# Reading an antibody interface on a Hymenobacter STAS/SEC14 domain

The surface covered in this run was a mostly helical face of a STAS/SEC14 domain-containing protein from Hymenobacter, edged by loops. The binder was an antibody Fv. All structures and binding effects here were computed, not measured, and may be mistaken.

Target sequence: MLDNPALLILGSTPALSVYYDAENQWLYADWQGAYKAGTAHRSAQLLVQCLQSYPCQKLLNSTLQVTSSWNGKEKWAGETLFPLLASFGIRYIACVYSKQWPARHSLDVAMEYTTQPFIVSFDDLATAYSWLQQTG

Starting Fv: VH: EVQLVESGGGLVQPGGSLRLSCAASGFTFSNNAIHWVRQAPGKGLEWVAKIYPGVGVTYYADSVKGRFTISADTSKNTAYLQMNSLRAEDTAVYYCSRSDLRLVDLGLDYWGQGTLVTVSS VL: DIQMTQSPSSLSASVGDRVTITCRASQDDDILVAWYQQKPGKAPKLLIYSDDTLASGVPSRFSGSRSGTDFTLTISSLQPEDFATYYCQQSWDSAPRTFGQGTKVEIK

Folding the sequences together gives this model.
């Protein structure tokens, strides 16, 4: 994904890099590392700003490189962050699981709180990417 | 110009109900969260509830959970606070205010004039 | 809930004085702080959000900062219109959005 010449980096925080995929016309959010206090709001702000600058209906959301649980932010992600993205136009999210159990579990918990947008989770980036191309 | 106008305040007995309205104009309603903040006579500010009007997501202070319900009608650019099981400690001026969702709801930048709710026998 | 403890509860100052008001959060968990000014009989007015970002139309004599869980509002040179009550408010990611108890700034 990072060696795709159609990817434009839009911004980053210590926990998140956001790209625009010009070929597919969607946002790619690449999360990484262990959860640290003070980063969730800044990363959410970055995502919303990127979506306003590059309006689209699809998000490729990778937590593959996340190494810890989300430290209680699972409910917030499911009830607030994902619906917030939907209110700015996102209709489909492909999520990629982390290989680390605590982070993997956190995504499952977040999905239990999520009512919108339409989200499907995958074990690998290539499968998520292919699904997102064919959806909609 | 941005405006928020509260209405529906009044005198009500303990255990009673009241519905407040917050009519909004001059901004894109769905790009903003709507909040209720109250202030008891001679006291400080207390945040009560918020709603994201476009998607209907709501949050409440612990002091009002189960008794108050915030809602919004995007076709009328109006938010509501349904207050049930009112108690004397709910007596306050109730303000509605907004925050910009593009900033992930960090500041209450516009406020209405407030509407007084008095809960007493 | 995160509690915001504001100090002092009141202060007396003269025009031209530097005024500092502090707010301490009970926990450090992705909070950001906003500051409001309120005059008697009026709705509050936003001064600062995101700890240190000046709201539109607010004079540059107002500033905000943080150190850990301590958040500070500073008025560099107090003006006659600045005599008011000031509140901090924490931004919690899912609620509640608790306010400090307030600081009344009075003329000396």

Numbering runs sequentially along each chain, without an antibody numbering scheme. Each trial was built on, and compared with, the best design so far, called the incumbent.

## CDR-H2 and the interface edges

Trial 1 paired heavy-chain p.Tyr52Ile with light-chain p.Ser50Trp and was predicted to destabilize the complex severely. Heavy-chain Tyr52 had rested on target Thr80, while light-chain Ser50 had grazed target Gln45. The variant could not be placed reliably, so the lost ring and the added bulk both remained possible causes.

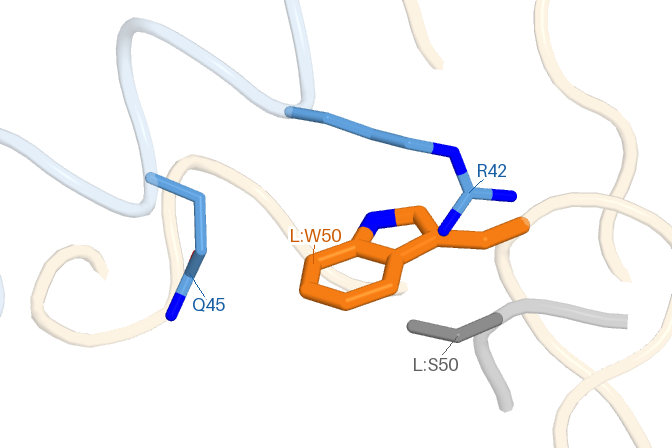
Light-chain p.Ser50Trp near target Arg42 and Gln45, with the old side chain gray, the new one orange and target residues blue. The close-ups each come from a single predicted structure, whose polar contacts are dashed; the discussion ignores those that don't recur across predictions.

In trial 2, heavy-chain p.Asn31Leu and p.Asp105Glu were predicted to boost binding greatly. Heavy-chain Asn31 had only skimmed target Phe88, whereas leucine packed against it, a sensible nonpolar partner for an aromatic ring. Heavy-chain Glu105 just reached target Thr80, where aspartate had made no lasting contact. Heavy-chain Val104 also gained target His41, and light-chain Ser94 hydrogen-bonded to target Glu79. The credit could not be divided, and both changes entered the incumbent.

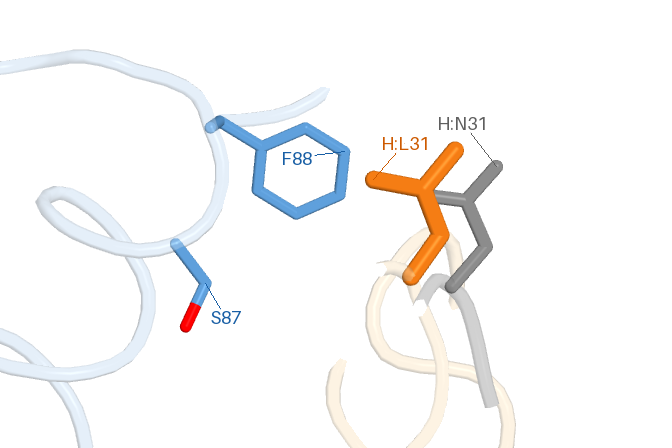
Heavy-chain p.Asn31Leu beside target Ser87 and Phe88.

Predicted affinity decreased in trial 3, with heavy-chain p.Val55Tyr and light-chain p.Leu32His. Heavy-chain Val55 had packed on target Ala86 and made a backbone hydrogen bond to target Gln116. Tyrosine lay against target Pro83 and Gln116 instead, and heavy-chain Tyr52 and Val57 lost Pro83, suggesting that the ring crowded its neighbors. Light-chain His32 kept leucine's contact with target His41. Neither change was retained.

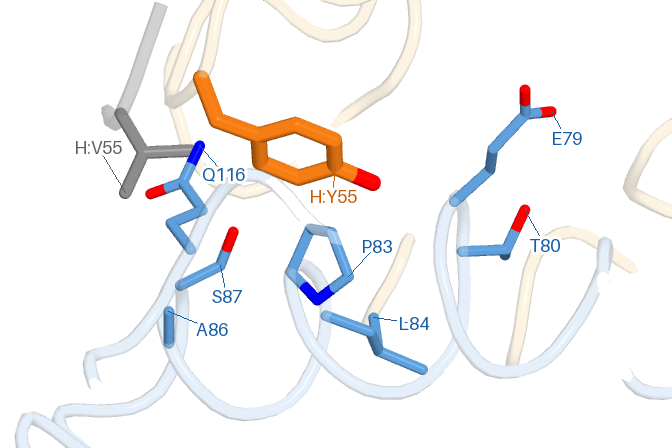
Heavy-chain p.Val55Tyr among target residues including Pro83, Ala86 and Gln116.

Trial 4 combined heavy-chain p.Leu103Gly and light-chain p.Asp30His, which were predicted to be highly damaging. Heavy-chain Leu103 had made a backbone hydrogen bond to target Gln45, and light-chain Asp30 had engaged target Ala37, Gly38 and Lys73. Glycine may have loosened CDR-H3, or histidine may have fitted poorly, but no dependable pose emerged to distinguish these explanations.

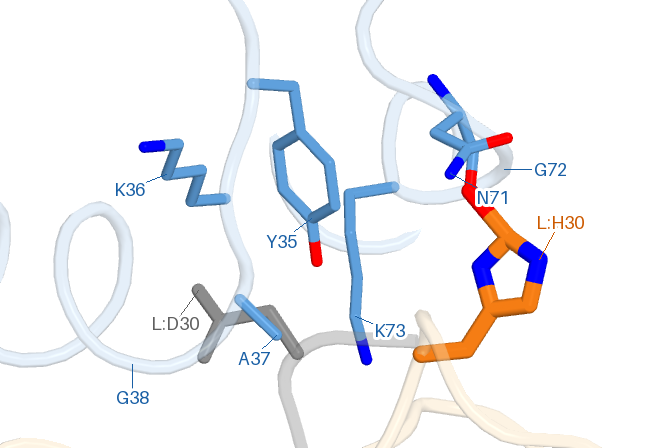
Light-chain p.Asp30His near target Tyr35, Ala37, Gly38 and Lys73.

Heavy-chain p.Val57Ile and light-chain p.Arg97Tyr, in trial 5, were predicted to stabilize the complex. Isoleucine kept valine's packing on target Pro83 and Gln116 with slightly more nonpolar surface. Light-chain Tyr97 brushed target Thr80, which arginine had not steadily touched. Nearby, light-chain Asp93 gained a backbone hydrogen bond to Thr80, and light-chain Ser94 moved from target Glu79 to Lys75. Both changes were carried forward.

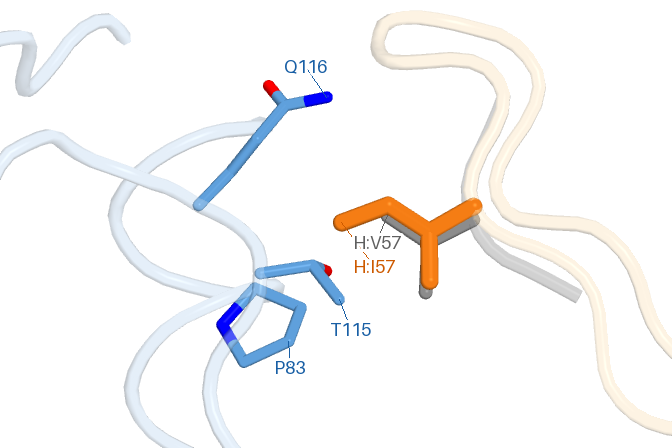
Heavy-chain p.Val57Ile with target Pro83, Thr115 and Gln116.

## The CDR3 loops and their neighbors

Trial 6 introduced heavy-chain p.Arg102Gly and p.Glu105Asp, and predicted affinity decreased sharply. Heavy-chain Arg102 had packed against target Gln52 and Phe88, while heavy-chain Glu105 had only grazed target Thr80 and Leu84. The variant had no trustworthy pose. Because the starting design had docked with aspartate, losing arginine's long side chain seemed the likelier cause.

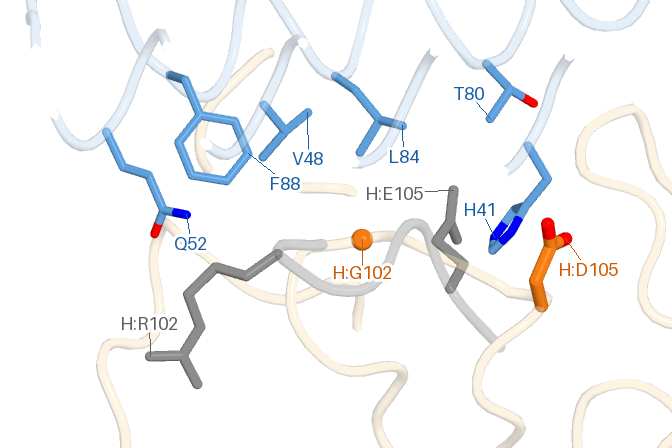
Heavy-chain p.Arg102Gly and p.Glu105Asp, laid onto the earlier design's pose, near target Gln52, Thr80, Leu84 and Phe88.

For trial 7, heavy-chain p.Tyr52Phe with light-chain p.Asp93Gly was predicted to be advantageous. Without the hydroxyl, the heavy-chain ring packed on target Leu84 as well as Pro83, a fitting match for two nonpolar residues. Light-chain Gly93 gave up aspartate's salt bridge to target Lys73 and its backbone hydrogen bond to Thr80, leaving only glancing contacts. However, heavy-chain Val104 gained target Val48, and light-chain Ser94 bonded to the backbone of target Trp76. Better packing may have outweighed the polar losses, and this pair joined the incumbent.

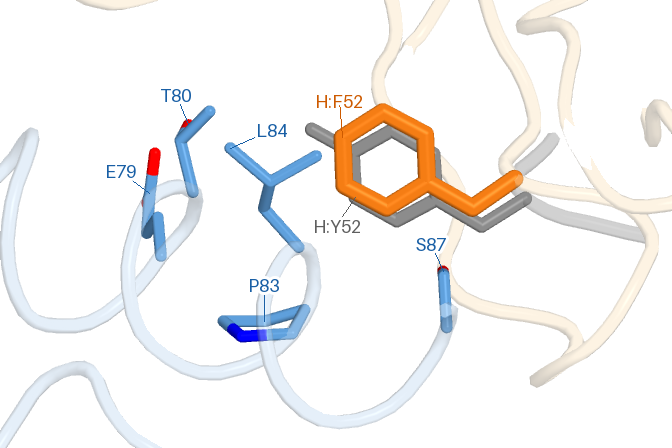
Heavy-chain p.Tyr52Phe beside target Thr80, Pro83 and Leu84.

Trial 8, heavy-chain p.Val104Glu plus light-chain p.Trp92Gln, was predicted to diminish binding drastically. Heavy-chain Val104 had nestled among target His41, Ala44, Gln45, Val48 and Leu84, and light-chain Trp92 had covered target Ala40, His41, Lys73 and Trp76. No credible pose remained. Burying a carboxylate and removing a broad aromatic surface could each have been costly.

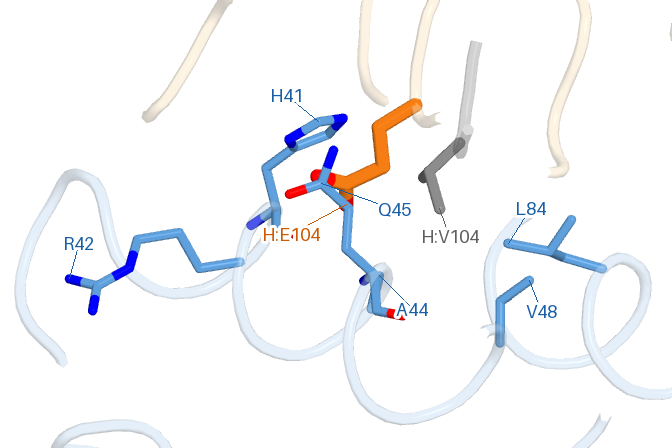
Heavy-chain p.Val104Glu, laid onto the earlier design's pose, among target His41, Ala44, Gln45, Val48 and Leu84.

## The heavy-chain side, around target Pro83 and Phe88

With heavy-chain p.Leu31Phe and p.Leu101Tyr, trial 9 was predicted to destabilize the complex strongly. Both leucines had packed on target Phe88, and heavy-chain Leu101 also on target Leu84. Their aromatic replacements merely brushed target Ser87 and Val48, respectively, and heavy-chain Phe52 lost target Pro83. The larger, flatter side chains apparently could not reproduce the leucines' fit.

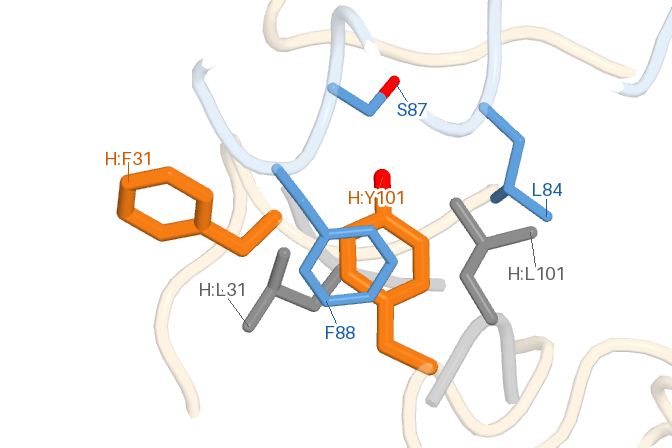
Heavy-chain p.Leu31Phe and p.Leu101Tyr near target Leu84, Ser87 and Phe88.

Trial 10's heavy-chain p.Phe52Leu and p.Val55Ile were predicted to be tolerated, leaving binding about level. Heavy-chain Leu52 held target Pro83 but not Leu84. Heavy-chain Ile55 preserved valine's contacts with target Ala86 and Gln116 and added Pro83, perhaps offsetting that loss. The incumbent stayed.

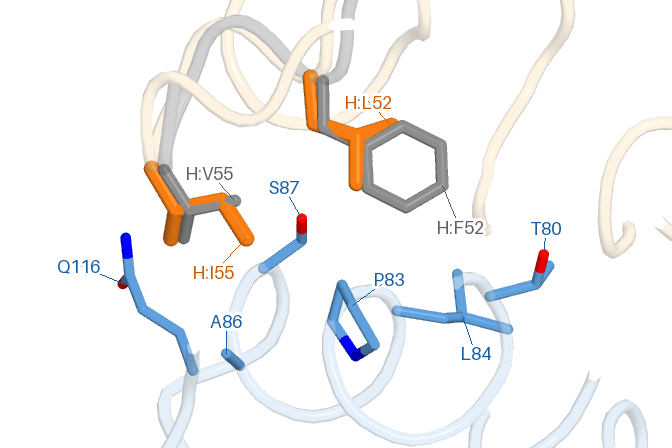
Heavy-chain p.Phe52Leu and p.Val55Ile around target Pro83, Leu84, Ala86 and Gln116.

Predicted affinity decreased steeply in trial 11, which carried heavy-chain p.Phe52Arg and p.Ile57Glu. Arginine traded packing on target Pro83 and Leu84 for a hydrogen bond to the backbone of target Glu79. Glutamate made only faint contacts where isoleucine had packed on target Pro83 and Gln116. Heavy-chain Val55 also lost its partners. New hydrogen bonds, including light-chain ones, seemed poor compensation for putting charges on this nonpolar patch.

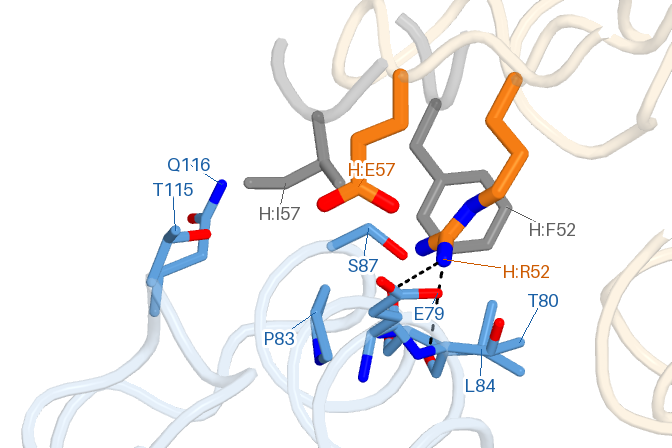
Heavy-chain p.Phe52Arg and p.Ile57Glu near target Glu79, Pro83, Leu84 and Gln116.

## CDR-L1, CDR-H2 and the CDR-H3 tip

Trial 12 made heavy-chain p.Tyr59Ile and light-chain p.Asp30Tyr, and predicted affinity was essentially unchanged. Isoleucine lost tyrosine's hydrogen bond to the backbone of target Glu79. Light-chain Tyr30 lost aspartate's hydrogen bonds to target Tyr35 and Gly38, but packed on Ala37 and Gly38 and kept the backbone bond to Lys73. Those lost bonds appeared dispensable, though neither change was adopted.

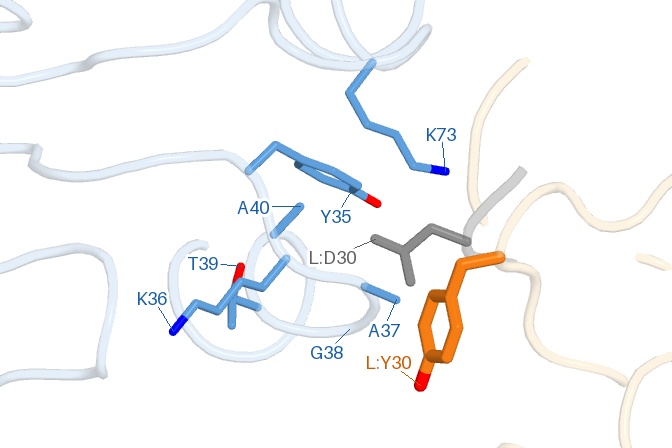
Light-chain p.Asp30Tyr beside target Tyr35, Ala37, Gly38 and Lys73.

Heavy-chain p.Val55Met and p.Arg102Tyr, in trial 13, were predicted to be very damaging. Methionine packed on target Ala86, Ser87 and Gln116 but lacked valine's backbone hydrogen bond. Tyrosine touched target Gln52 and Phe88, as arginine had. Meanwhile, heavy-chain Leu103 and Val104 lost their backbone bonds to target Gln45 and His41, hinting at a shifted loop. The contacts did not fully explain so large a drop.

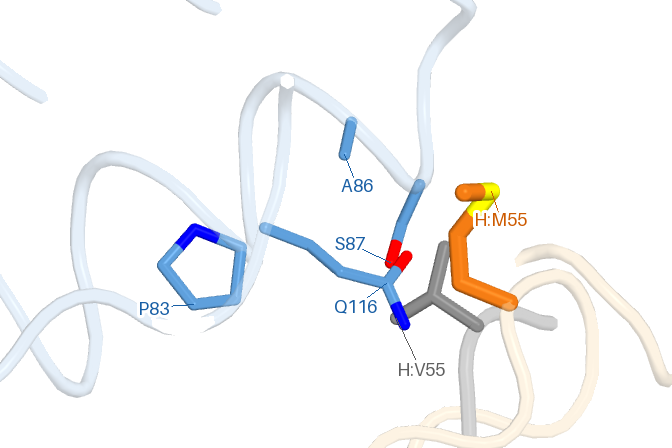
Heavy-chain p.Val55Met with target Pro83, Ala86, Ser87 and Gln116.

In trial 14, heavy-chain p.Leu103Ser and light-chain p.Leu32Thr were predicted to leave binding much as it was. Neither smaller residue kept a steady contact, giving up the backbone bond to target Gln45 and packing on target His41, respectively. Heavy-chain Val104 lost His41 too, while light-chain Trp92 gained target Ala44. The CDR-H3 backbone bonds therefore looked expendable, making them a weak explanation for trial 13. The incumbent remained.

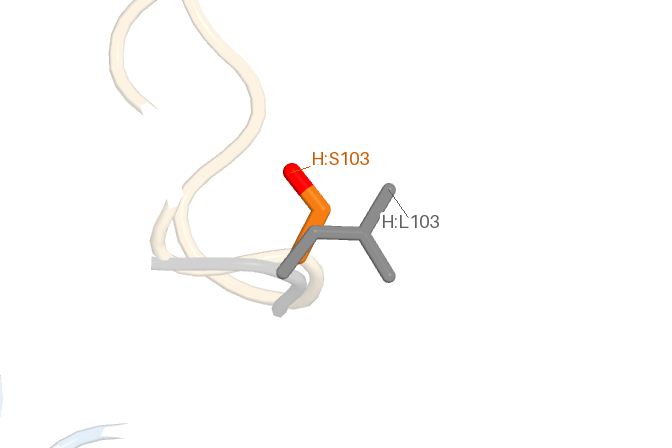
Heavy-chain p.Leu103Ser, with no target residue close enough to be drawn.

Trial 15 joined heavy-chain p.Leu101Val to p.Leu106Met and was predicted to diminish binding substantially. The shorter valine kept target Leu84 but no longer reached Phe88. Methionine packed on target His41, which leucine had only grazed. Heavy-chain Phe52 slid from target Pro83 to Thr80, and heavy-chain Val55 lost Ala86 and Gln116. Together with trial 9, this suggested that leucine's size suited heavy-chain position 101, although neither trial isolated it.

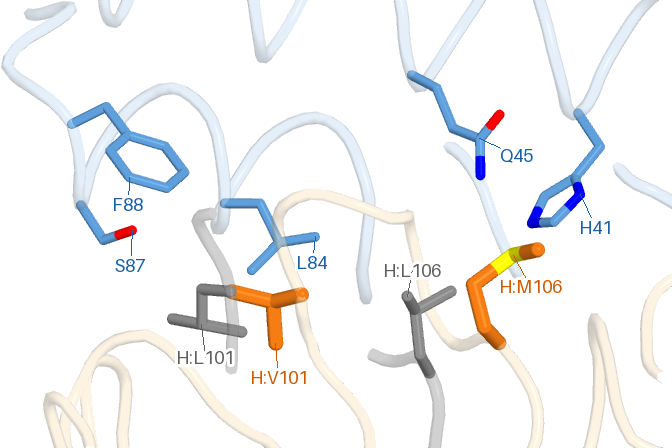
Heavy-chain p.Leu101Val and p.Leu106Met near target His41, Gln45, Leu84 and Phe88.

Heavy-chain p.Ile57Thr and p.Leu106Phe, in trial 16, were predicted to be tolerated without a clear gain. Threonine, branched like isoleucine, kept target Pro83 and replaced packing on target Gln116 with a hydrogen bond. Phenylalanine made no lasting contact, but leucine had offered little to lose. Neither change was kept.

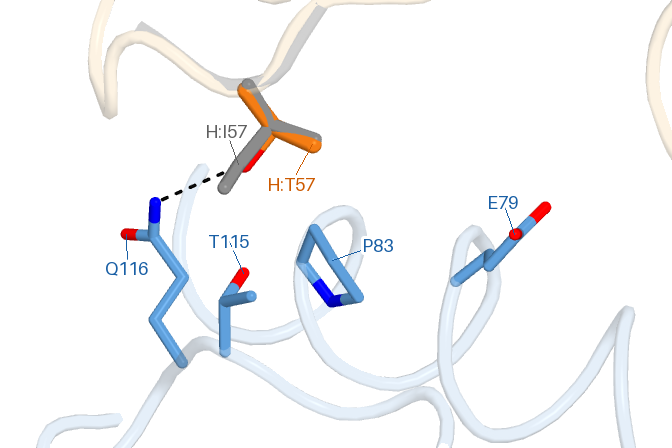
Heavy-chain p.Ile57Thr with target Glu79, Pro83, Thr115 and Gln116.

## The whole interface

The best design came from trial 7 and was predicted to bind far better than the start, with a confidently modelled interface. It carried heavy-chain p.Asn31Leu, p.Tyr52Phe, p.Val57Ile and p.Asp105Glu, plus light-chain p.Asp93Gly and p.Arg97Tyr.

Final Fv: VH: EVQLVESGGGLVQPGGSLRLSCAASGFTFSLNAIHWVRQAPGKGLEWVAKIFPGVGITYYADSVKGRFTISADTSKNTAYLQMNSLRAEDTAVYYCSRSDLRLVELGLDYWGQGTLVTVSS VL: DIQMTQSPSSLSASVGDRVTITCRASQDDDILVAWYQQKPGKAPKLLIYSDDTLASGVPSRFSGSRSGTDFTLTISSLQPEDFATYYCQQSWGSAPYTFGQGTKVEIK

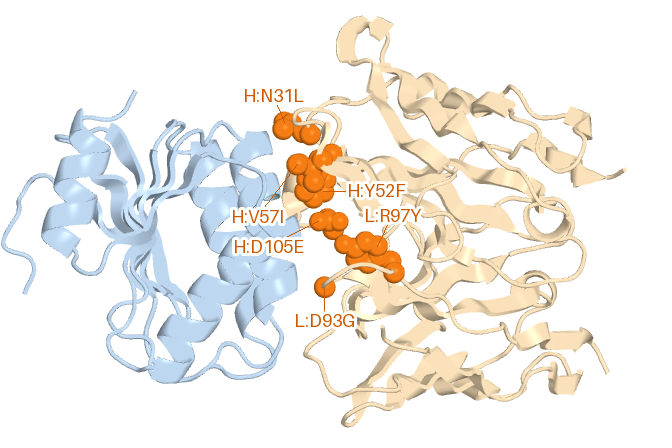
The final complex, with the target pale blue, the binder pale orange and side chains that differ from the start as orange spheres.

Since changes always came in pairs, individual preferences remained inferences. The predictions favored well-fitted nonpolar packing: heavy-chain Leu31 and Leu101 against target Phe88, with Arg102 alongside; heavy-chain Val104 near target Ala44, Val48 and Leu84; and light-chain Trp92 across target His41 and Trp76. Around target Pro83 and Ala86, they favored phenylalanine or leucine at heavy-chain 52, valine or isoleucine at 55, and isoleucine or threonine at 57. Heavy-chain 59, 103 and 106 and light-chain 30 and 32 each accepted some variation.

The predictions argued against charges at heavy-chain 52, 57 and 104, aromatic bulk at 31, 55 and 101, methionine at 55, shortening 101, and glycine at 102 or 103. Overall, they favored preserving the fit against target Pro83, Leu84 and Phe88 over collecting extra hydrogen bonds.